Shaping a nanobody to a DUF4160 protein surface

A surface that mixes oily side chains, charged groups and exposed backbone poses a chemical problem: a binder must shed water to touch it, yet compensate each polar group it buries. Here the surface belongs to a DUF4160 domain-containing protein from Longimicrobium, possibly one domain of it, and the binder is a nanobody. All structures and binding outcomes here are computed, not measured.

Target sequence: MPVVLREDGWKFVIYPNDHPPPHVHVRRAGGIRVKVLLPHSGESVRIVWFRDGPPLEAARAGLLVEKHADVLLAAWERIHGLP

Starting nanobody: QVQLVESGGGPVEAGGSLRLSCAASGRDISSYAMAWFRQAPGKEREFLSVLFPGRPSASIADSVKGRFTMSRDPAKITVYLQMNGLKPEDTAVYYCAAIGVDYSSGSGNPDAGVDWGQGTQVTVSS

The two are predicted to dock like this:
Amino acid sequence: MPVVLREDGWKFVIYPNDHPPPHVHVRRAGGIRVKVLLPHSGESVRIVWFRDGPPLEAARAGLLVEKHADVLLAAWERIHGLP
Amino acid sequence: QVQLVESGGGPVEAGGSLRLSCAASGRDISSYAMAWFRQAPGKEREFLSVLFPGRPSASIADSVKGRFTMSRDPAKITVYLQMNGLKPEDTAVYYCAAIGVDYSSGSGNPDAGVDWGQGTQVTVSS
């Protein structure tokens, strides 16, 4: 699993074969899975979907993505061959 | 702690529109995610939308996408939920929530560290 960041039991995963727009999969062990759009071209962090957890945990995952947005977007660009 | 007061609810005919407001006081909410939920009688709270700090557009739940939009008035520390094309199944108490970033520490309680409003009733007649 291509984990690009870990924080307090959260894992941030970017798959090499995923397609634009830039996004990250956010997970907790034995818990919620969330797909979150990364901020790009003036657009917000946005929850695409979540499974296996409550909606409030999905919102927290989104806040963590916002907190680390620059690092995660740089990781997306590195993994998908963007300069 | 953020103090939240929802308003703008009430009776509305099917196909109609309402604009809900959530006024925040007591703290600066610039670093909070602001969210709307609803709860119909006998059901669990349903996530509707969340607006993250410093961003112009919100995430909207699939169940209401295309009908509901969320916005913020930066000058007044107020968030809005614009509801169009209302249906009888939208009848519920609507809640505003303020969610801080430090909540990632994993308390096990999904409501811990969240400030909720008292709710505003929306009733859609057929």

Numbering runs sequentially along each chain, not by an antibody scheme. Substitutions are always in the binder, and each round is made from and compared with the best design so far. The starting design has no reliably predicted position on the target.

What do p.Ser57Leu and p.Ala58Glu do together in the CDR2 loop? Predicted binding is about unchanged. They add a hydrophobic side chain and a negative charge, but the binder's placement stays uncertain, and neither is kept.

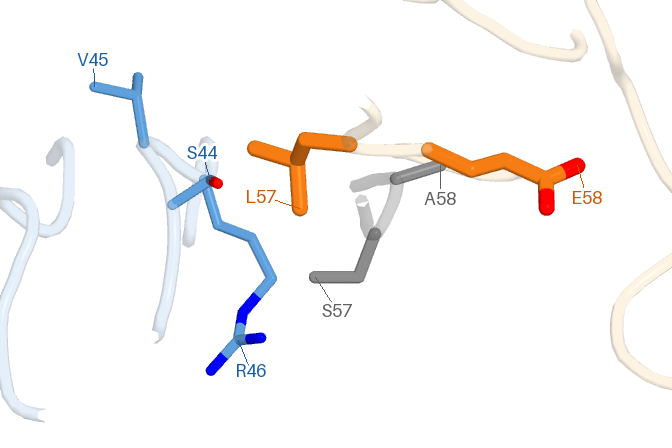
The p.Ser57Leu and p.Ala58Glu substitutions near target Ser44, Val45 and Arg46, with old side chains gray, new ones orange and target residues blue. Only one of the repeated predictions is pictured each time, with dashes for its possible hydrogen bonds; the text follows the consensus of the predictions, so the two can differ.

How does p.Phe52Asn, also in CDR2, fare? It gives a poorer predicted binder and is dropped. An aromatic ring becomes a small polar amide, but neither version docks convincingly, so no particular contact can be blamed.

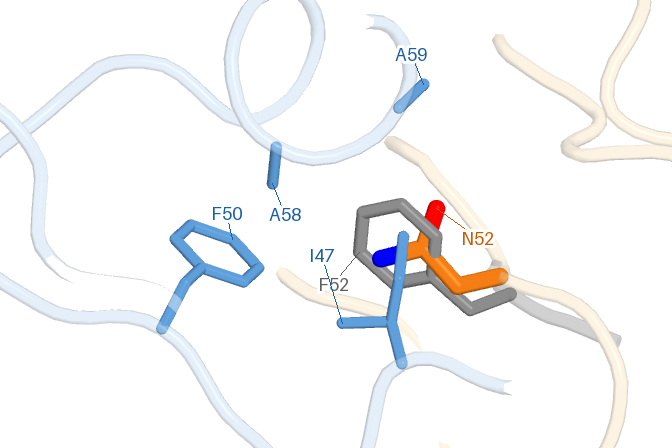
The p.Phe52Asn substitution, old binder overlaid on the new pose, with target Ile47, Phe50, Ala58 and Ala59.

Does p.Pro110Ser in CDR3 matter? The design is about as likely to bind, by the model. Removing proline should loosen the backbone, yet no dependable binding arrangement emerges, and Pro110 stays.

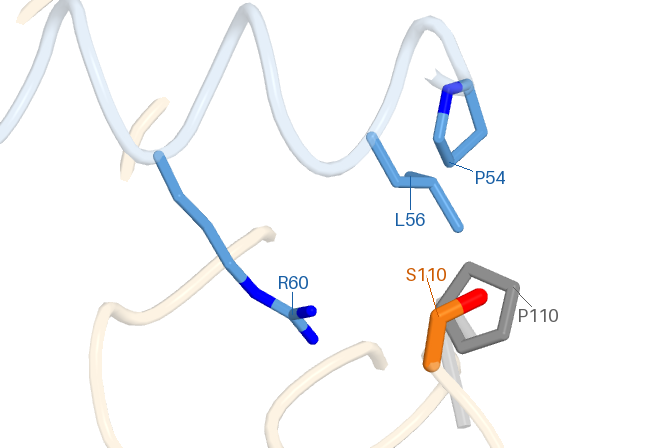
The p.Pro110Ser substitution with target Pro54, Leu56 and Arg60.

What follows from p.Ser59Arg in CDR2? Predicted binding is weaker, so serine remains. A short hydroxyl side chain becomes long and positive, though there are no trustworthy contacts to explain the loss.

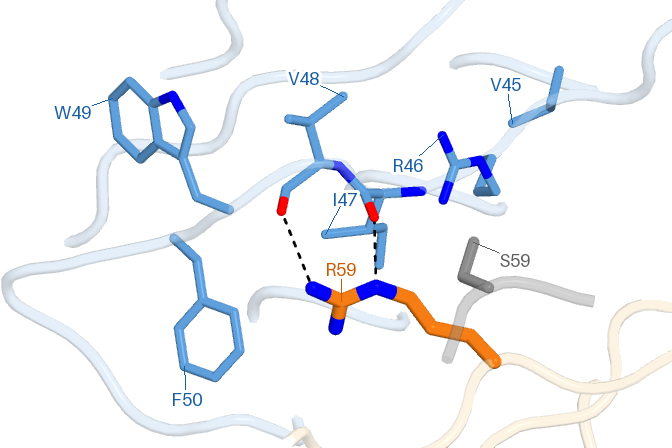
The p.Ser59Arg substitution beside target residues Val45 to Phe50.

What about p.Phe52Asp? This design is less likely to bind, by the model, and is discarded. Both polar replacements for the CDR2 ring have now done worse, hinting that its size or hydrophobicity matters, although the docking is still unresolved.

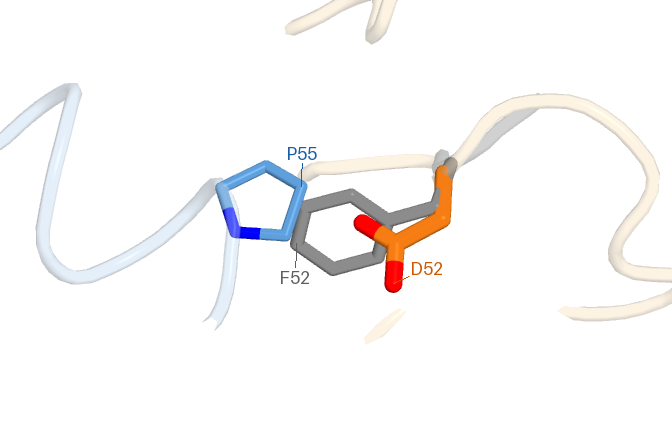
The p.Phe52Asp substitution, old binder overlaid on the new pose, with target Pro55.

What comes of pairing p.Arg55Tyr in CDR2 with p.Gly100Tyr in CDR3? The pair makes a poorer predicted binder and is not kept. Two bulky rings arrive together, and with no credible placement their effects cannot be separated.

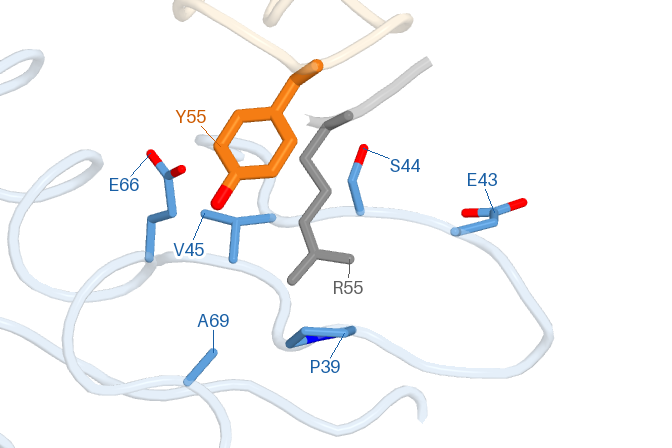
The p.Arg55Tyr substitution with nearby target residues including Glu43, Ser44, Val45 and Glu66.

How does the design respond to p.Tyr103Gln in CDR3? Predicted binding stays much the same. Neither the ring nor the flexible amide yields a well-defined complex, and tyrosine is retained.

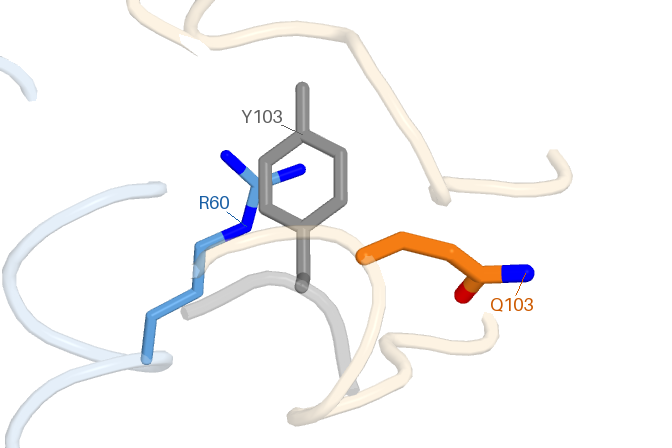
The p.Tyr103Gln substitution with target Arg60.

And p.Ser59His in CDR2 together with p.Ser104Tyr in CDR3? Predicted binding is weaker, and both are dropped. Two small serines become rings, but the binder's position remains too uncertain to say which is responsible.

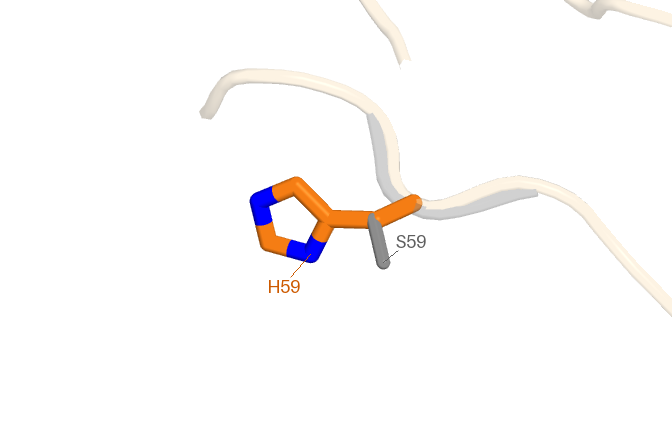
The p.Ser59His substitution, old binder overlaid on the new pose, with no target residue close enough to draw.

What happens with p.Arg55Ser in CDR2? The result is a far better predicted binder and becomes the best design so far. Where the arginine version had no settled position, the nanobody now docks with Ser55 hydrogen-bonded to the backbone of target Val45. A short hydroxyl side chain can reach a main chain at close range, whereas arginine may be too large to allow that approach. The earlier tyrosine result fits this reading, though it came with another substitution.

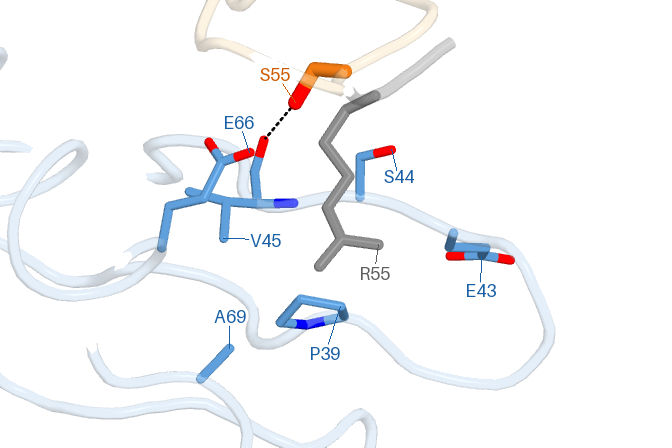
The p.Arg55Ser substitution with nearby target residues including Glu43, Ser44, Val45 and Glu66.

What is the effect of p.Gly100Asp in CDR3? The modelled interface deteriorates, so glycine stays. Both residues only graze target Leu63, and the contacts do not explain the difference. Perhaps the loop needs glycine's flexibility, or a charge is unwelcome beside leucine.

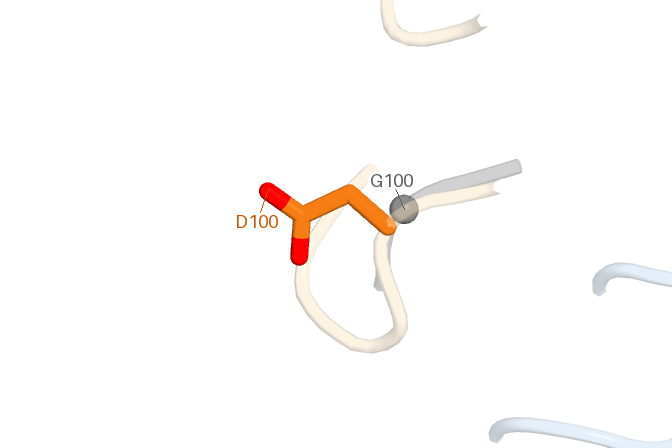
The p.Gly100Asp substitution, with no target residue close enough to draw.

How does p.Gly54Leu play out in CDR2? Predicted binding is stronger, and the substitution joins Ser55 in the best design so far. Glycine merely brushed target Ser44 and Glu66. Leucine lies against Glu66 and hydrogen-bonds to it through its own backbone. Glutamate has a hydrocarbon stretch beneath its charge, so leucine may cover that stretch while steadying the loop for the bond.

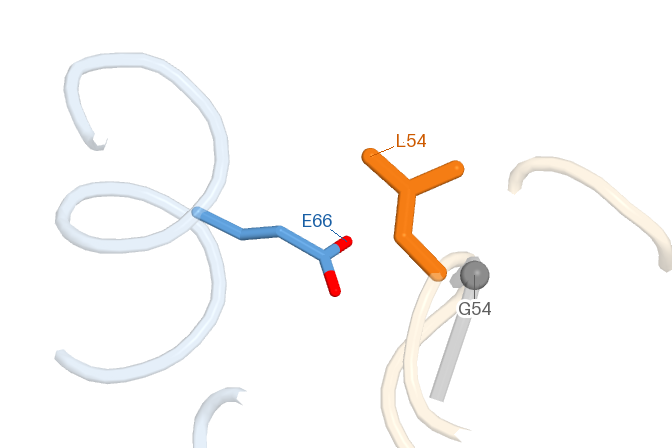
The p.Gly54Leu substitution with target Glu66.

What does p.Phe52Asn do in this new setting? The design is far less likely to bind, by the model, and Phe52 stays. The ring nestles among target Val45, Ile47, Ala59, Gly62 and Leu63, a nonpolar patch where strand meets helix. With asparagine, the binder no longer docks reliably. The ring appears to be an anchor that a small polar group cannot replace, consistent with the earlier asparagine and aspartate results.

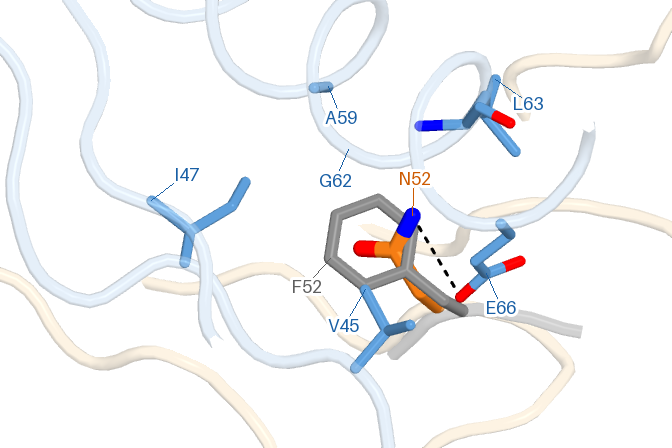
The p.Phe52Asn substitution with target Val45, Ile47, Ala59, Gly62, Leu63 and Glu66.

What if p.Ser55Arg restores the original CDR2 residue? Predicted binding is much weaker, and serine is kept. The hydrogen bond to the backbone of target Val45 goes, along with any well-defined complex. Evidently Leu54 cannot compensate for arginine next door.

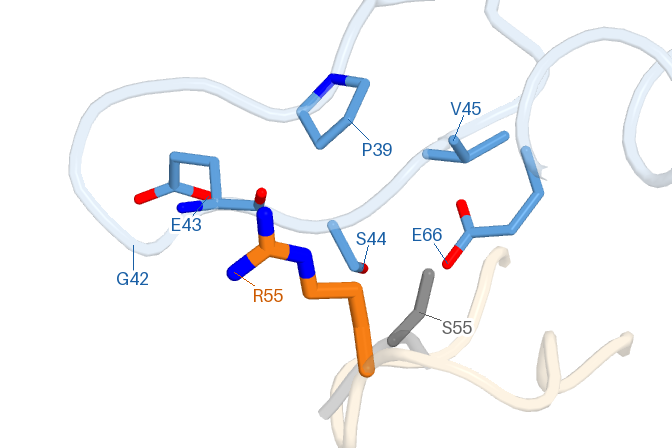
The p.Ser55Arg substitution with nearby target residues including Gly42, Glu43, Ser44, Val45 and Glu66.

How do p.Ser59Leu in CDR2 and p.Ser105Asn in CDR3 work together? The modelled interface deteriorates sharply, and neither is carried forward. Ser59 hydrogen-bonded to the backbone of target Ile47, whereas leucine can only rest against that residue. Binder position 105 goes from skimming target Asp8 and Arg28 to skimming Arg28 alone.

Other contacts vanish too: binder Phe52 with target Val45, binder Leu54's packing on target Glu66, and binder Ser55's bond to target Val45. A larger residue at 59 may displace CDR2, which would fit the arginine and histidine variants, but this round cannot isolate the cause.

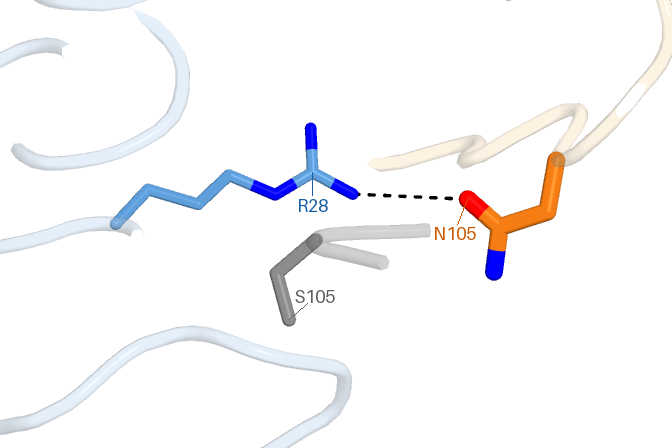
The p.Ser105Asn substitution, old binder overlaid on the new pose, with target Arg28.

Where does p.Pro53Val in CDR2 lead? It makes a much poorer predicted binder, so proline remains. Pro53 sits against target Leu63 and Glu66, while valine gives up that packing and forms a backbone hydrogen bond to Glu66. The new bond apparently does not repay the loss of proline's snug fit, or of the rigidity it lends the loop.

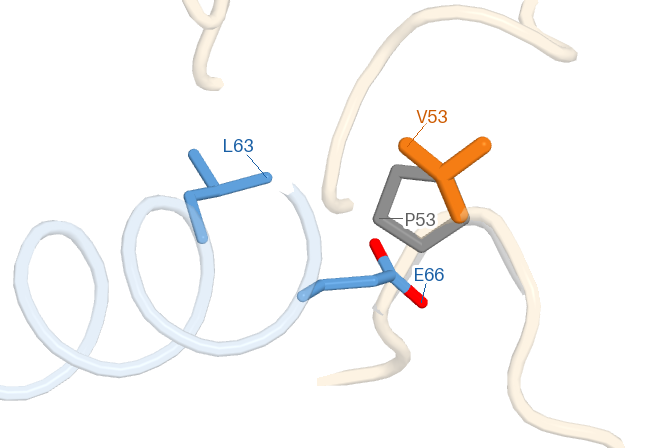
The p.Pro53Val substitution with target Leu63 and Glu66.

What do p.Val101Leu and p.Gly106Asp bring to CDR3? The modelled interface improves, and both enter the best design so far. Val101 had no consistent contact, but the longer leucine reaches target Leu63 and Leu64 on the helix. Gly106 lightly touched target Arg28, while aspartate has no lasting partner. The added hydrophobic packing is a plausible explanation, though neither substitution is tested alone.

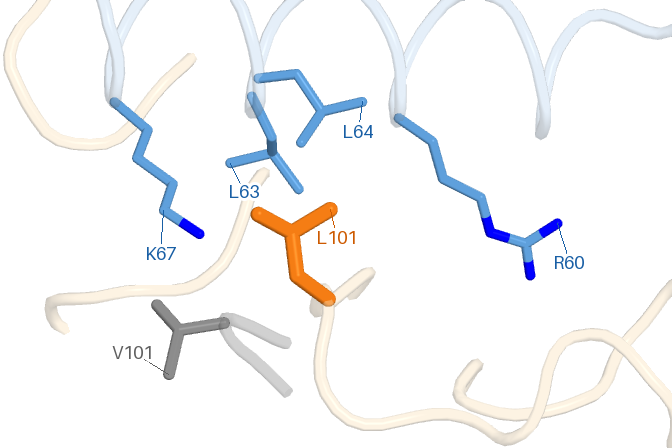
The p.Val101Leu substitution with target Arg60, Leu63, Leu64 and Lys67.

With CDR3 altered, how does p.Phe52Asn fare? Predicted binding is far weaker, and the substitution is rejected. Asparagine hydrogen-bonds to the backbone of target Ala59 and still touches Gly62, but loses the ring's packing on Val45, Ile47, Ala59 and Leu63. Binder Ser105 gains a backbone hydrogen bond to target Arg28, while binder Trp116 parts from target Leu56. These polar gains seem a poor exchange for buried hydrophobic surface.

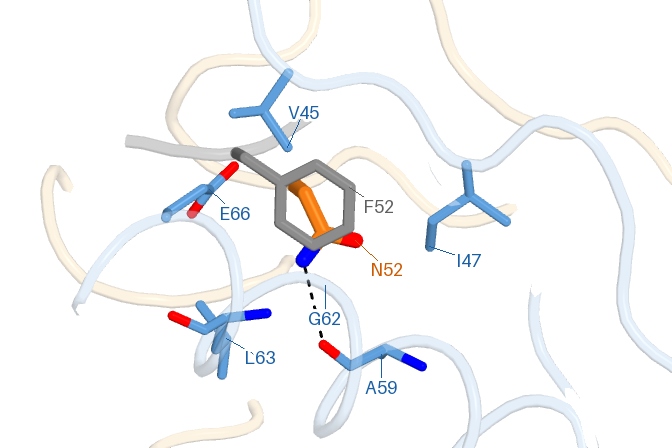
The p.Phe52Asn substitution with target Val45, Ile47, Ala59, Gly62, Leu63 and Glu66.

The best design overall carries p.Gly54Leu, p.Arg55Ser, p.Val101Leu and p.Gly106Asp. It is a far better predicted binder than the start, although its modelled interface is only moderately certain.

Final nanobody: QVQLVESGGGPVEAGGSLRLSCAASGRDISSYAMAWFRQAPGKEREFLSVLFPLSPSASIADSVKGRFTMSRDPAKITVYLQMNGLKPEDTAVYYCAAIGLDYSSDSGNPDAGVDWGQGTQVTVSS

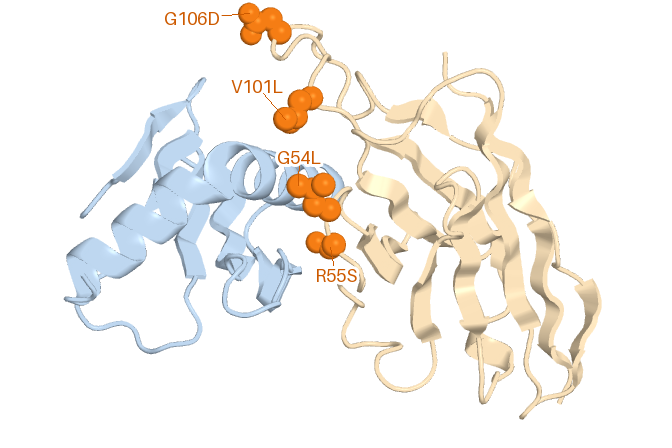
The whole final complex, with the target pale blue, the binder pale orange and side chains that differ from the start as orange spheres.

For this target, the predictions favor hydrophobic cover for the helix and small polar residues along the neighboring strand. In the binder, aromatic Phe52 fills the patch between them, rigid Pro53 meets target Leu63, and Leu54 lies on target Glu66. Binder Leu101 extends the cover over target Leu63 and Leu64. Framework Phe37 and Phe47, with Ile99, Val114 and Trp116, add nonpolar contacts around target Pro55 and Leu56, though these positions are untested.

Along the target's Val45 to Ile47 stretch, the predictions favor short hydrogen-bonding side chains, above all binder Ser55 and probably Ser59, with Ser57 and the Ala58 backbone bonding to target Arg46. They argue against small polar residues at binder position 52, valine at 53, arginine at 55, bulk at 59 and aspartate at 100, and against giving up close packing for a single new hydrogen bond.